Substitutions in a minibinder against AcuB

The binder covers a surface of the acetoin utilization protein AcuB from Tissierellia that runs from a leucine-bearing helix, across the edge of a strand rich in valine and methionine, to the start of the chain and a nearby acidic stretch.

The target sequence, which may be a single domain of the protein, is: MLVKNHILSKNFLTLLSVEDTVKTALAKMEEGGFLSLPVVEGEKFVGYVMKATIYERFFHENTSNREEFEKQSIEKFVETGIKALDPNDGIDEASIAIEKLNIPFLPVVDADGNFLGIMTHASIFKAFSDLFNLGKGRQLIVYIFNIPGQLSRLLNVFRKESINVPSMVVMDAKVMGILKVQCRVEVASNEEFDELVSKVEKEGFKTGEL

The starting design is a minibinder of 71 residues: GRDGAIDAMVKLAQLLASMGYPFVIPLDKINKLSEKQFDELKNLAEDNIDKLRKGEITPSEADARVDDFLS

Modelled complex:
Amino acid sequence: MLVKNHILSKNFLTLLSVEDTVKTALAKMEEGGFLSLPVVEGEKFVGYVMKATIYERFFHENTSNREEFEKQSIEKFVETGIKALDPNDGIDEASIAIEKLNIPFLPVVDADGNFLGIMTHASIFKAFSDLFNLGKGRQLIVYIFNIPGQLSRLLNVFRKESINVPSMVVMDAKVMGILKVQCRVEVASNEEFDELVSKVEKEGFKTGEL
Amino acid sequence: GRDGAIDAMVKLAQLLASMGYPFVIPLDKINKLSEKQFDELKNLAEDNIDKLRKGEITPSEADARVDDFLS
């Protein structure tokens, strides 16, 4: 699974500029319900600003006037030094990075360093959820021998039954010479699923959890 | 042929899984290929396997090469 297929595109993001005032930044965050926003300069990612950081500094700096505090630029509130993802990085790499750095999101930049968008905890979770095709079709686990033609025999069963299988994931069966294949099957009912399982087993495959 | 391409893709997916990289076989895209494209995909999958075993590419690079082919 690649980052490029799960980016929250910059075209749909609310963005800040380094020259934006604290007032403008807070207004954008409150209007959109955002806790943090990316900061960009032209096509380049600069960093991010957190609403909590702004409020904490206002509260602790003992300023006499909110209006005067809000007139300053966001520059000193920008968190920098975040290493960007490449579009061809794996989602597994993004997952490790976001947890390790304890950051609100990861920027994604192309080979020329241009900002493409972000990855969030929610977008990474959705990518893993989509890997297992949660919420569409039924899961069917099939164990096959690791020899030529076995998957094609399985796919022929699905074709003969007119069952759509948009994707599959090969997994380690923990048994030498055996593959665990996780399929999503588009069936209309529990009865259709049970009949499909029966026909797969009649073809000589073992189904279900071991 | 189609069966040969799918078998090669399964071997690639198994190697990637053993390396801790989950790989989705996009059957809907593969089923739209021509006979020449099946042979090309088979060769790409076999080349990916060879390069992965030699440490010449990463799992995500192998995935990207397949994704570019199917684009």

At the start, binder helix 1 lies against target Leu151, Leu155, Val170 and Leu179. A short binder strand pairs with the backbone of target Met168, with helix 2 beginning beside it, while helix 4 covers target Met1, Leu2 and Lys4. Every structure and outcome here is computed, and none is measured. Each candidate is built on the best design so far, called the template, and all substitutions are in the binder.

1. D7L replaces an aspartate in binder helix 1 that only grazes target Ser152. In this variant, the predicted interaction with the target is preserved, and the starting design remains the template. Leucine makes equally little contact with the serine, which probably explains why removing the charge matters so little.

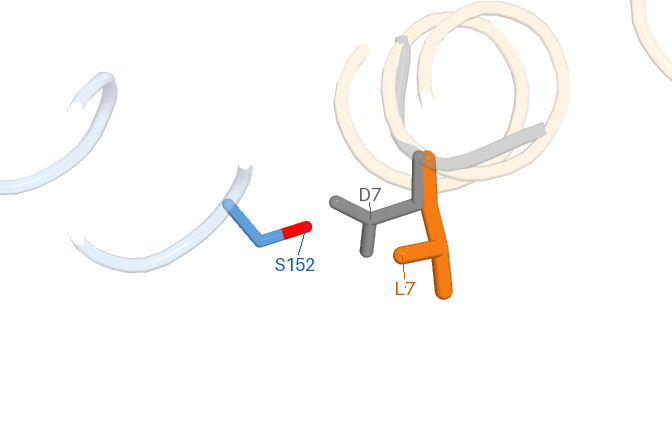
D7L near target Ser152, with the old binder laid onto the new pose, the old side chain in gray, the new one in orange and the target residue in blue. Only one of the repeated predictions is pictured each time, with dashes for its possible hydrogen bonds; some don't hold up in repeat predictions, and the text doesn't count them.

2. L27D puts an acid in binder helix 2, where leucine rests against target Val165 and Met168. Computed scoring places the candidate far below the template. No reliable bound arrangement emerges, so its contacts are unknown. A likely cause is the cost of stripping water from a carboxylate beside nonpolar side chains that offer it nothing in return.

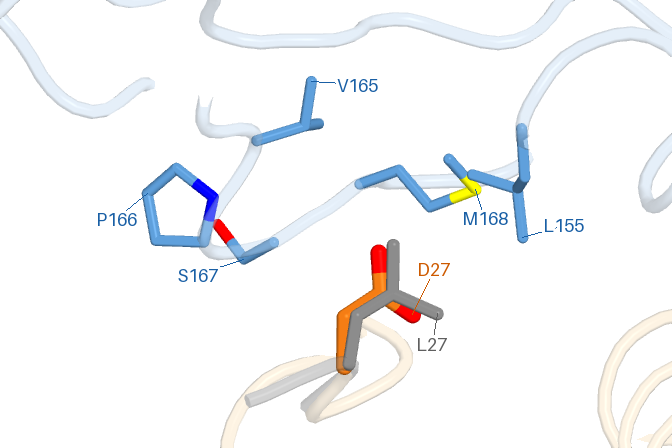
L27D laid onto the earlier design's pose, with target Leu155, Val165, Pro166, Ser167 and Met168.

3. Q14Y+D67K alters binder helices 1 and 4. The glutamine hydrogen-bonds to target Asn146 and touches Leu179, while the aspartate lies on target Leu2 and forms a salt bridge with Lys4. Carrying both, the binder is predicted to bind far worse than the template and cannot be placed with confidence. The tyrosine may be too bulky, and the lysine may repel target Lys4, but this candidate cannot separate the effects.

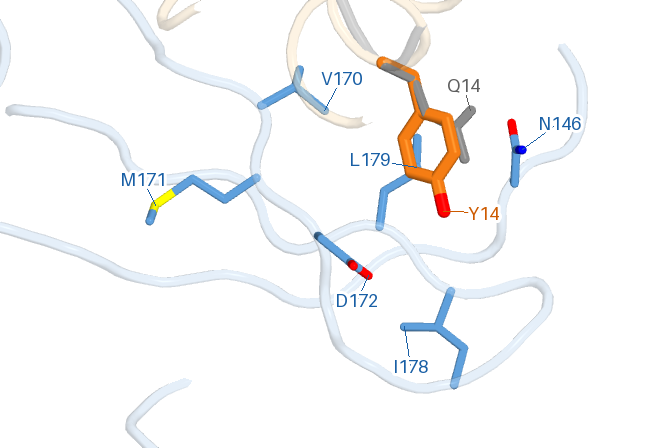
Q14Y laid onto the earlier design's pose, among target residues including Asn146, Val170 and Leu179.

4. D7E lengthens the binder aspartate that brushes target Ser152, keeping its charge. The modelled interaction is essentially unchanged in this variant, and the template stays. Glutamate finds no lasting partner on the target. Together with D7L, this suggests that position 7 is peripheral.

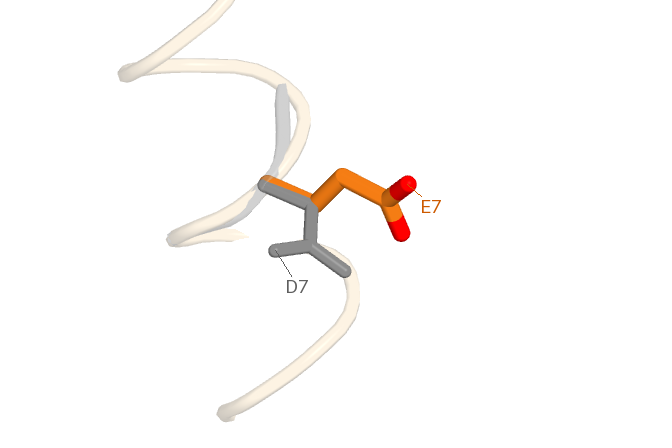
D7E with the old binder laid onto the new pose and no target residue near enough to draw.

5. A64M enlarges an alanine in binder helix 4 that sits against target Leu2 and Asn88. The prediction puts it level with the template, so alanine is kept. Methionine touches the same residues, suggesting that its flexible chain is accommodated without adding useful packing.

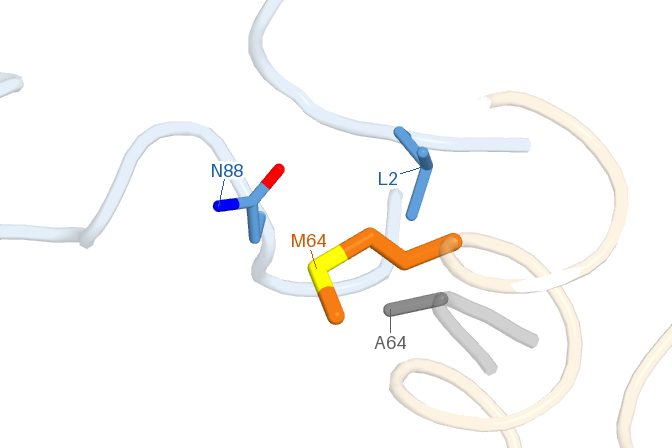
A64M beside target Leu2 and Asn88.

6. A13L+D63A changes a helix 1 alanine that touches target Val170, and a helix 4 aspartate that hydrogen-bonds to the backbone of target Met1 and contacts Leu2. With this pair, the binder is expected to bind far worse than the template. There is no dependable model of the complex. Leucine may crowd the target strand, and alanine cannot make a side-chain hydrogen bond, so either could be responsible.

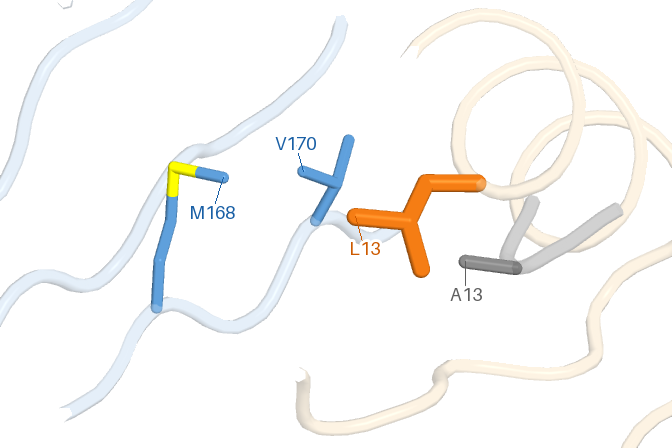
A13L beside target Met168 and Val170.

7. Q14N shortens the binder amide that reaches target Asn146 and Leu179. In the Q14N variant, the computed interaction is maintained, and the template is unchanged. Asparagine still touches target Leu179 but loses the hydrogen bond to Asn146, so that bond appears to contribute little.

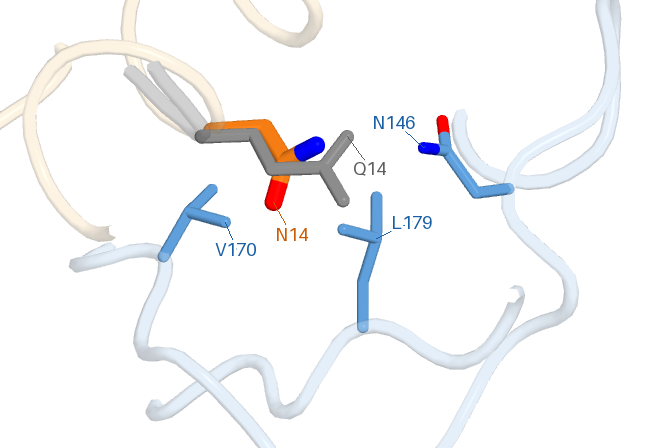
Q14N with target Asn146, Val170 and Leu179.

8. L27F puts an aromatic ring in place of the binder leucine lying on target Val165 and Met168. Computed scoring places it above the template, and L27F is carried forward. Phenylalanine contacts target Leu155, Pro166, Ser167 and Met168, and its backbone hydrogen-bonds to that of Pro166. The ring probably covers this largely nonpolar patch more fully. Contacts also shift elsewhere, with binder Ala17 reaching target Leu179 and binder Pro22 reaching target Met171.

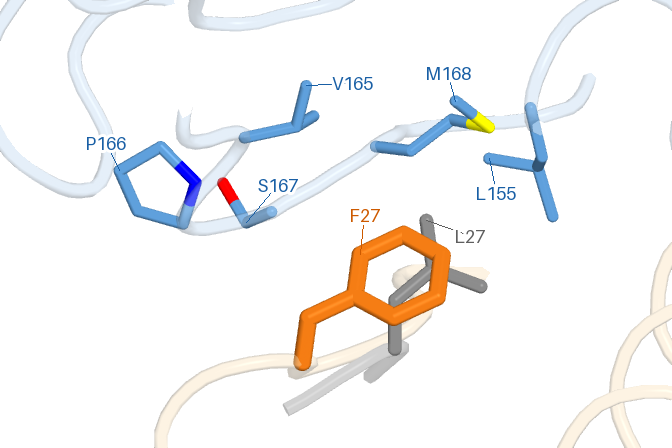
L27F with target Leu155 and the stretch from Val165 to Met168.

9. F27L+D63F removes that ring from the patch around target Pro166 and replaces the aspartate bonded to the backbone of target Met1. Carrying these substitutions, the binder is predicted to bind worse than the template. Leucine keeps the backbone bond to target Pro166 and touches Leu155, Val165 and Met168. Binder Phe63 rests on target Met1 without a hydrogen bond, and the links from binder Tyr21 to target Met1 and binder Asp67 to target Lys4 disappear. Given candidate 8, the return to leucine could explain the decline alone, leaving the cost of D63F uncertain.

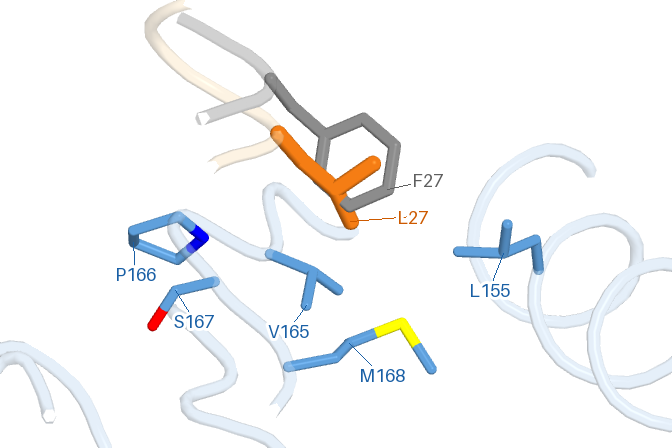
F27L among target Leu155, Val165, Pro166, Ser167 and Met168.

10. V10F enlarges a valine in binder helix 1 that touches target Leu151. In this variant, the predicted interaction is strengthened, and the template now holds V10F+L27F. The ring spans target Leu151, Ser152 and Leu155, plausibly burying more of the target helix than valine can. Binder Asp7 also gains a hydrogen bond to target Ser152, and binder Val24 settles against target Val169.

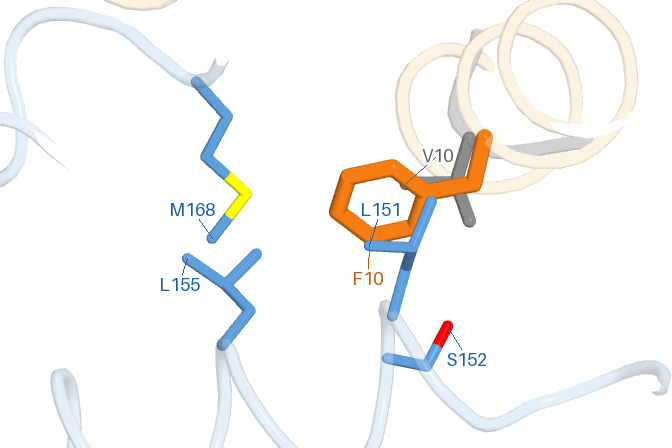
V10F with target Leu151, Ser152, Leu155 and Met168.

11. F10T exchanges the ring lying across target Leu151, Ser152 and Leu155 for a small polar side chain. The calculation ranks it below the template. Threonine touches target Leu151 and hydrogen-bonds to Ser152, but does not reach Leu155. Among other shifts, binder Asp3 loses a salt bridge with target Arg159. The new hydrogen bond apparently fails to repay the lost nonpolar coverage.

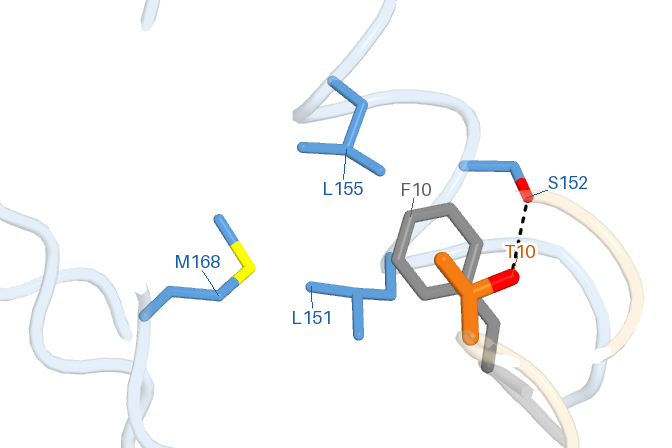
F10T beside target Leu151, Ser152, Leu155 and Met168.

12. F27W+A64L enlarges both the phenylalanine that covers target Leu155 and Val165 through Met168, and the alanine next to target Leu2 and Asn88. With both, the binder is expected to bind far worse than the template, and its position on the target is unresolved. Tryptophan may exceed the available room. However, the tolerance for methionine at binder position 64 does not clear leucine, whose branched shape is less adaptable.

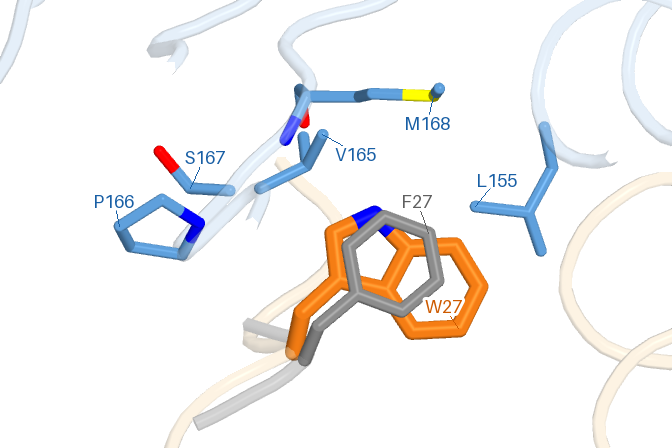
F27W laid onto the earlier design's pose, with target Leu155 and Val165 through Met168.

13. P26D+D67E replaces a proline in the binder strand that skims target Pro166, and lengthens the helix 4 acid that contacts target Leu2 and pairs with Lys4. The modelled interaction is stronger in this variant, and both substitutions join the template. Binder Asp26 remains at the fringe of target Pro166, while binder Glu67 keeps the Leu2 contact and trades the salt bridge for a hydrogen bond to target Asn5. Binder Phe10 now reaches target Met168, and binder Asp28 leans on target Pro166 while losing its backbone bond there. These mixed changes give no clear explanation, and neither substitution can be credited alone.

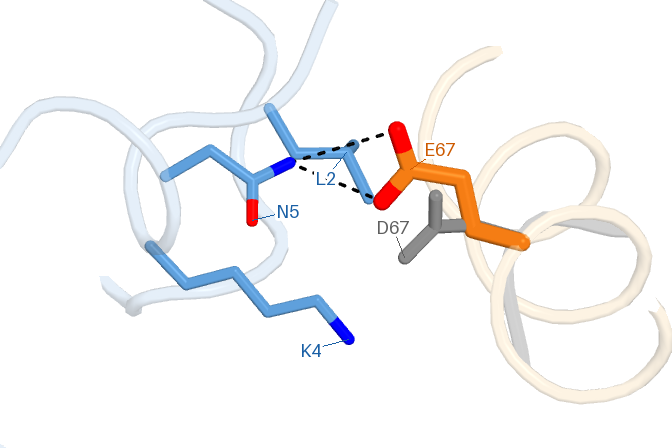
D67E with target Leu2, Lys4 and Asn5.

14. A17Y introduces a large ring in binder helix 1, where alanine nestles against target Val170, Met171 and Leu179. Computed scoring puts it far below the template. No trustworthy pose is found. A space that suits a methyl group probably cannot take tyrosine without forcing the helix away from the target.

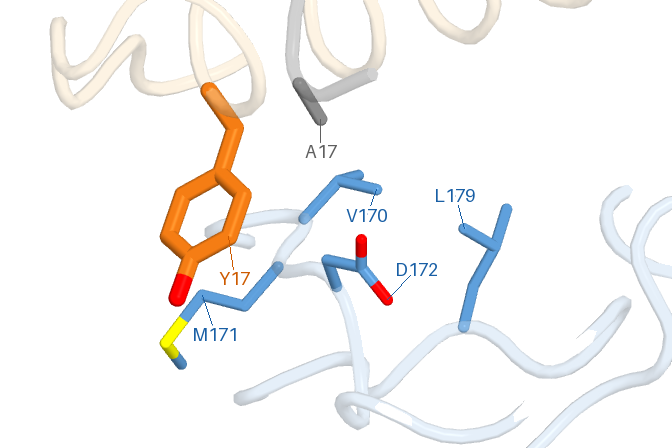
A17Y with target Val170, Met171, Asp172 and Leu179.

15. P22E replaces the loop proline just before the binder strand, which touches target Met171. Carrying P22E, the binder is predicted to bind far worse than the template, with no well-defined placement on the target. Glutamate brings charge to a nonpolar contact and frees a backbone that proline restrains, and either change could disturb the neighbouring strand pairing.

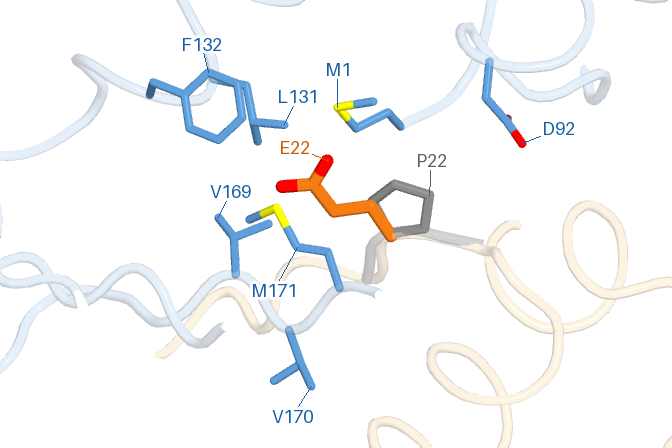
P22E laid onto the earlier design's pose, among target residues including Asp92, Leu131, Phe132 and Met171.

16. Q14E turns an amide into an acid of similar size. In this template, the glutamine hydrogen-bonds to target Asn146 and the backbone of Ile147, and lies against Leu151 and Leu179. The predicted interaction is preserved in the variant, and the template keeps glutamine. Glutamate retains the packing without the hydrogen bonds, again suggesting that they are dispensable, although bonds regained by binder Asp7 and Asp28 may compensate.

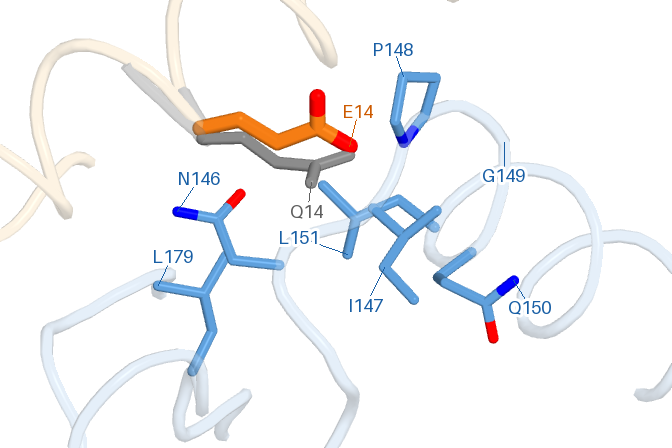
Q14E with target Asn146 through Leu151, and Leu179.

17. Q14F places a nonpolar ring at the same site, where glutamine bonds to target Asn146 and Ile147. The computed ranking leaves it far below the template. Phenylalanine touches target Ile144, Leu151 and Leu179, while binder Phe10 loses target Met168 and binder Phe27 loses target Val165. Since asparagine and glutamate give up hydrogen bonding at little cost, the likelier problem is a rigid ring that unsettles packing elsewhere.

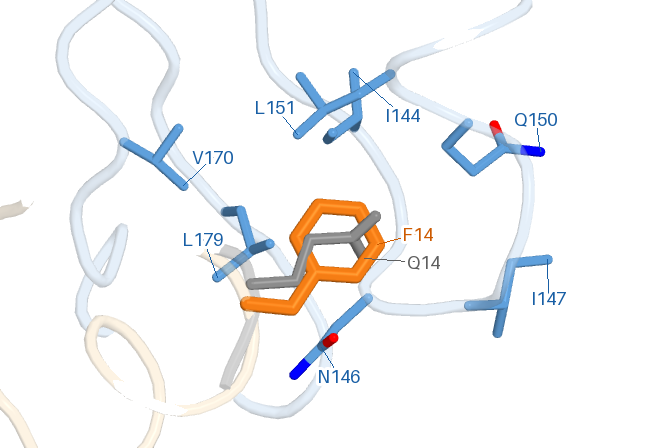
Q14F among target residues including Ile144, Asn146, Leu151 and Leu179.

18. Q14W+D68Q replaces that glutamine beside target Asn146 and Ile147, and neutralizes a helix 4 aspartate paired with target Lys4. With these substitutions, the binder is expected to bind far worse than the template. Tryptophan contacts target Asn146, Ile147, Gln150, Leu151 and Leu179, but binder Ala17 parts from target Leu179, and binder Val24 from target Leu131 and Val169. Binder Gln68 has no stable partner. Crowding would agree with Q14F, though the lost salt bridge may also contribute.

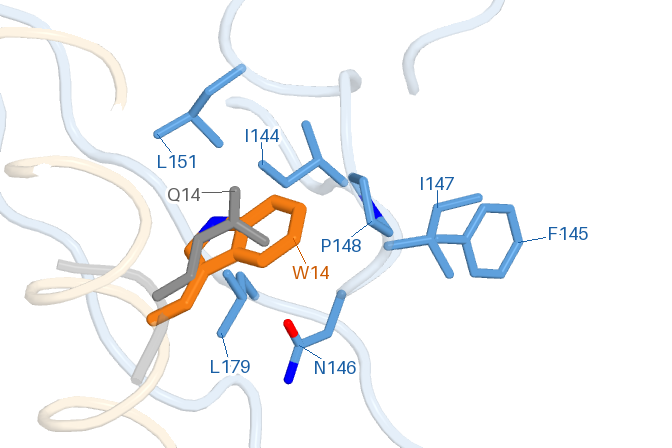
Q14W among target residues including Asn146, Ile147, Leu151 and Leu179.

The best design overall is candidate 13, which carries V10F+P26D+L27F+D67E. Its predicted binding ranks far above that of the start, and its interface is modelled with confidence.

Its sequence is: GRDGAIDAMFKLAQLLASMGYPFVIDFDKINKLSEKQFDELKNLAEDNIDKLRKGEITPSEADARVEDFLS

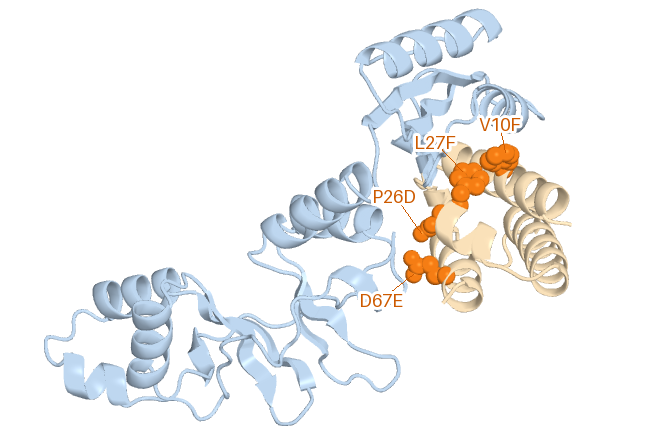
The whole final complex, with the target in pale blue, the binder in pale orange and the side chains that differ from the start as orange spheres.

For this target, the predictions favor a paired strand flanked by well-fitted nonpolar side chains. Binder Phe23 and Ile25 make backbone hydrogen bonds with target Val170 and Met168, and binder Val24 rests on target Leu131 and Val169. Phenylalanine is the best residue tried at binder positions 10 and 27, where it covers the target's Leu151 and Leu155 face and the Val165 to Met168 stretch. Smaller or polar residues do less well at these positions, especially aspartate at 27.

Added bulk is not favored everywhere. The predictions support alanine at binder position 17, proline at 22, and a moderate polar side chain such as glutamine, asparagine or glutamate at 14. They argue against aromatic rings at 14 and 17 and against glutamate at 22. Leucine at 13 and tryptophan at 27 also look risky, although each appears only alongside another substitution.

Near the start of the target chain, the favored design has acids at binder positions 63, 67 and 68, facing the backbone of target Met1, Asn5 and Lys4 respectively. The case for keeping them likewise rests on paired substitutions. Binder positions 7 and 64 accept the single substitutions tried, with no clear change in predicted binding.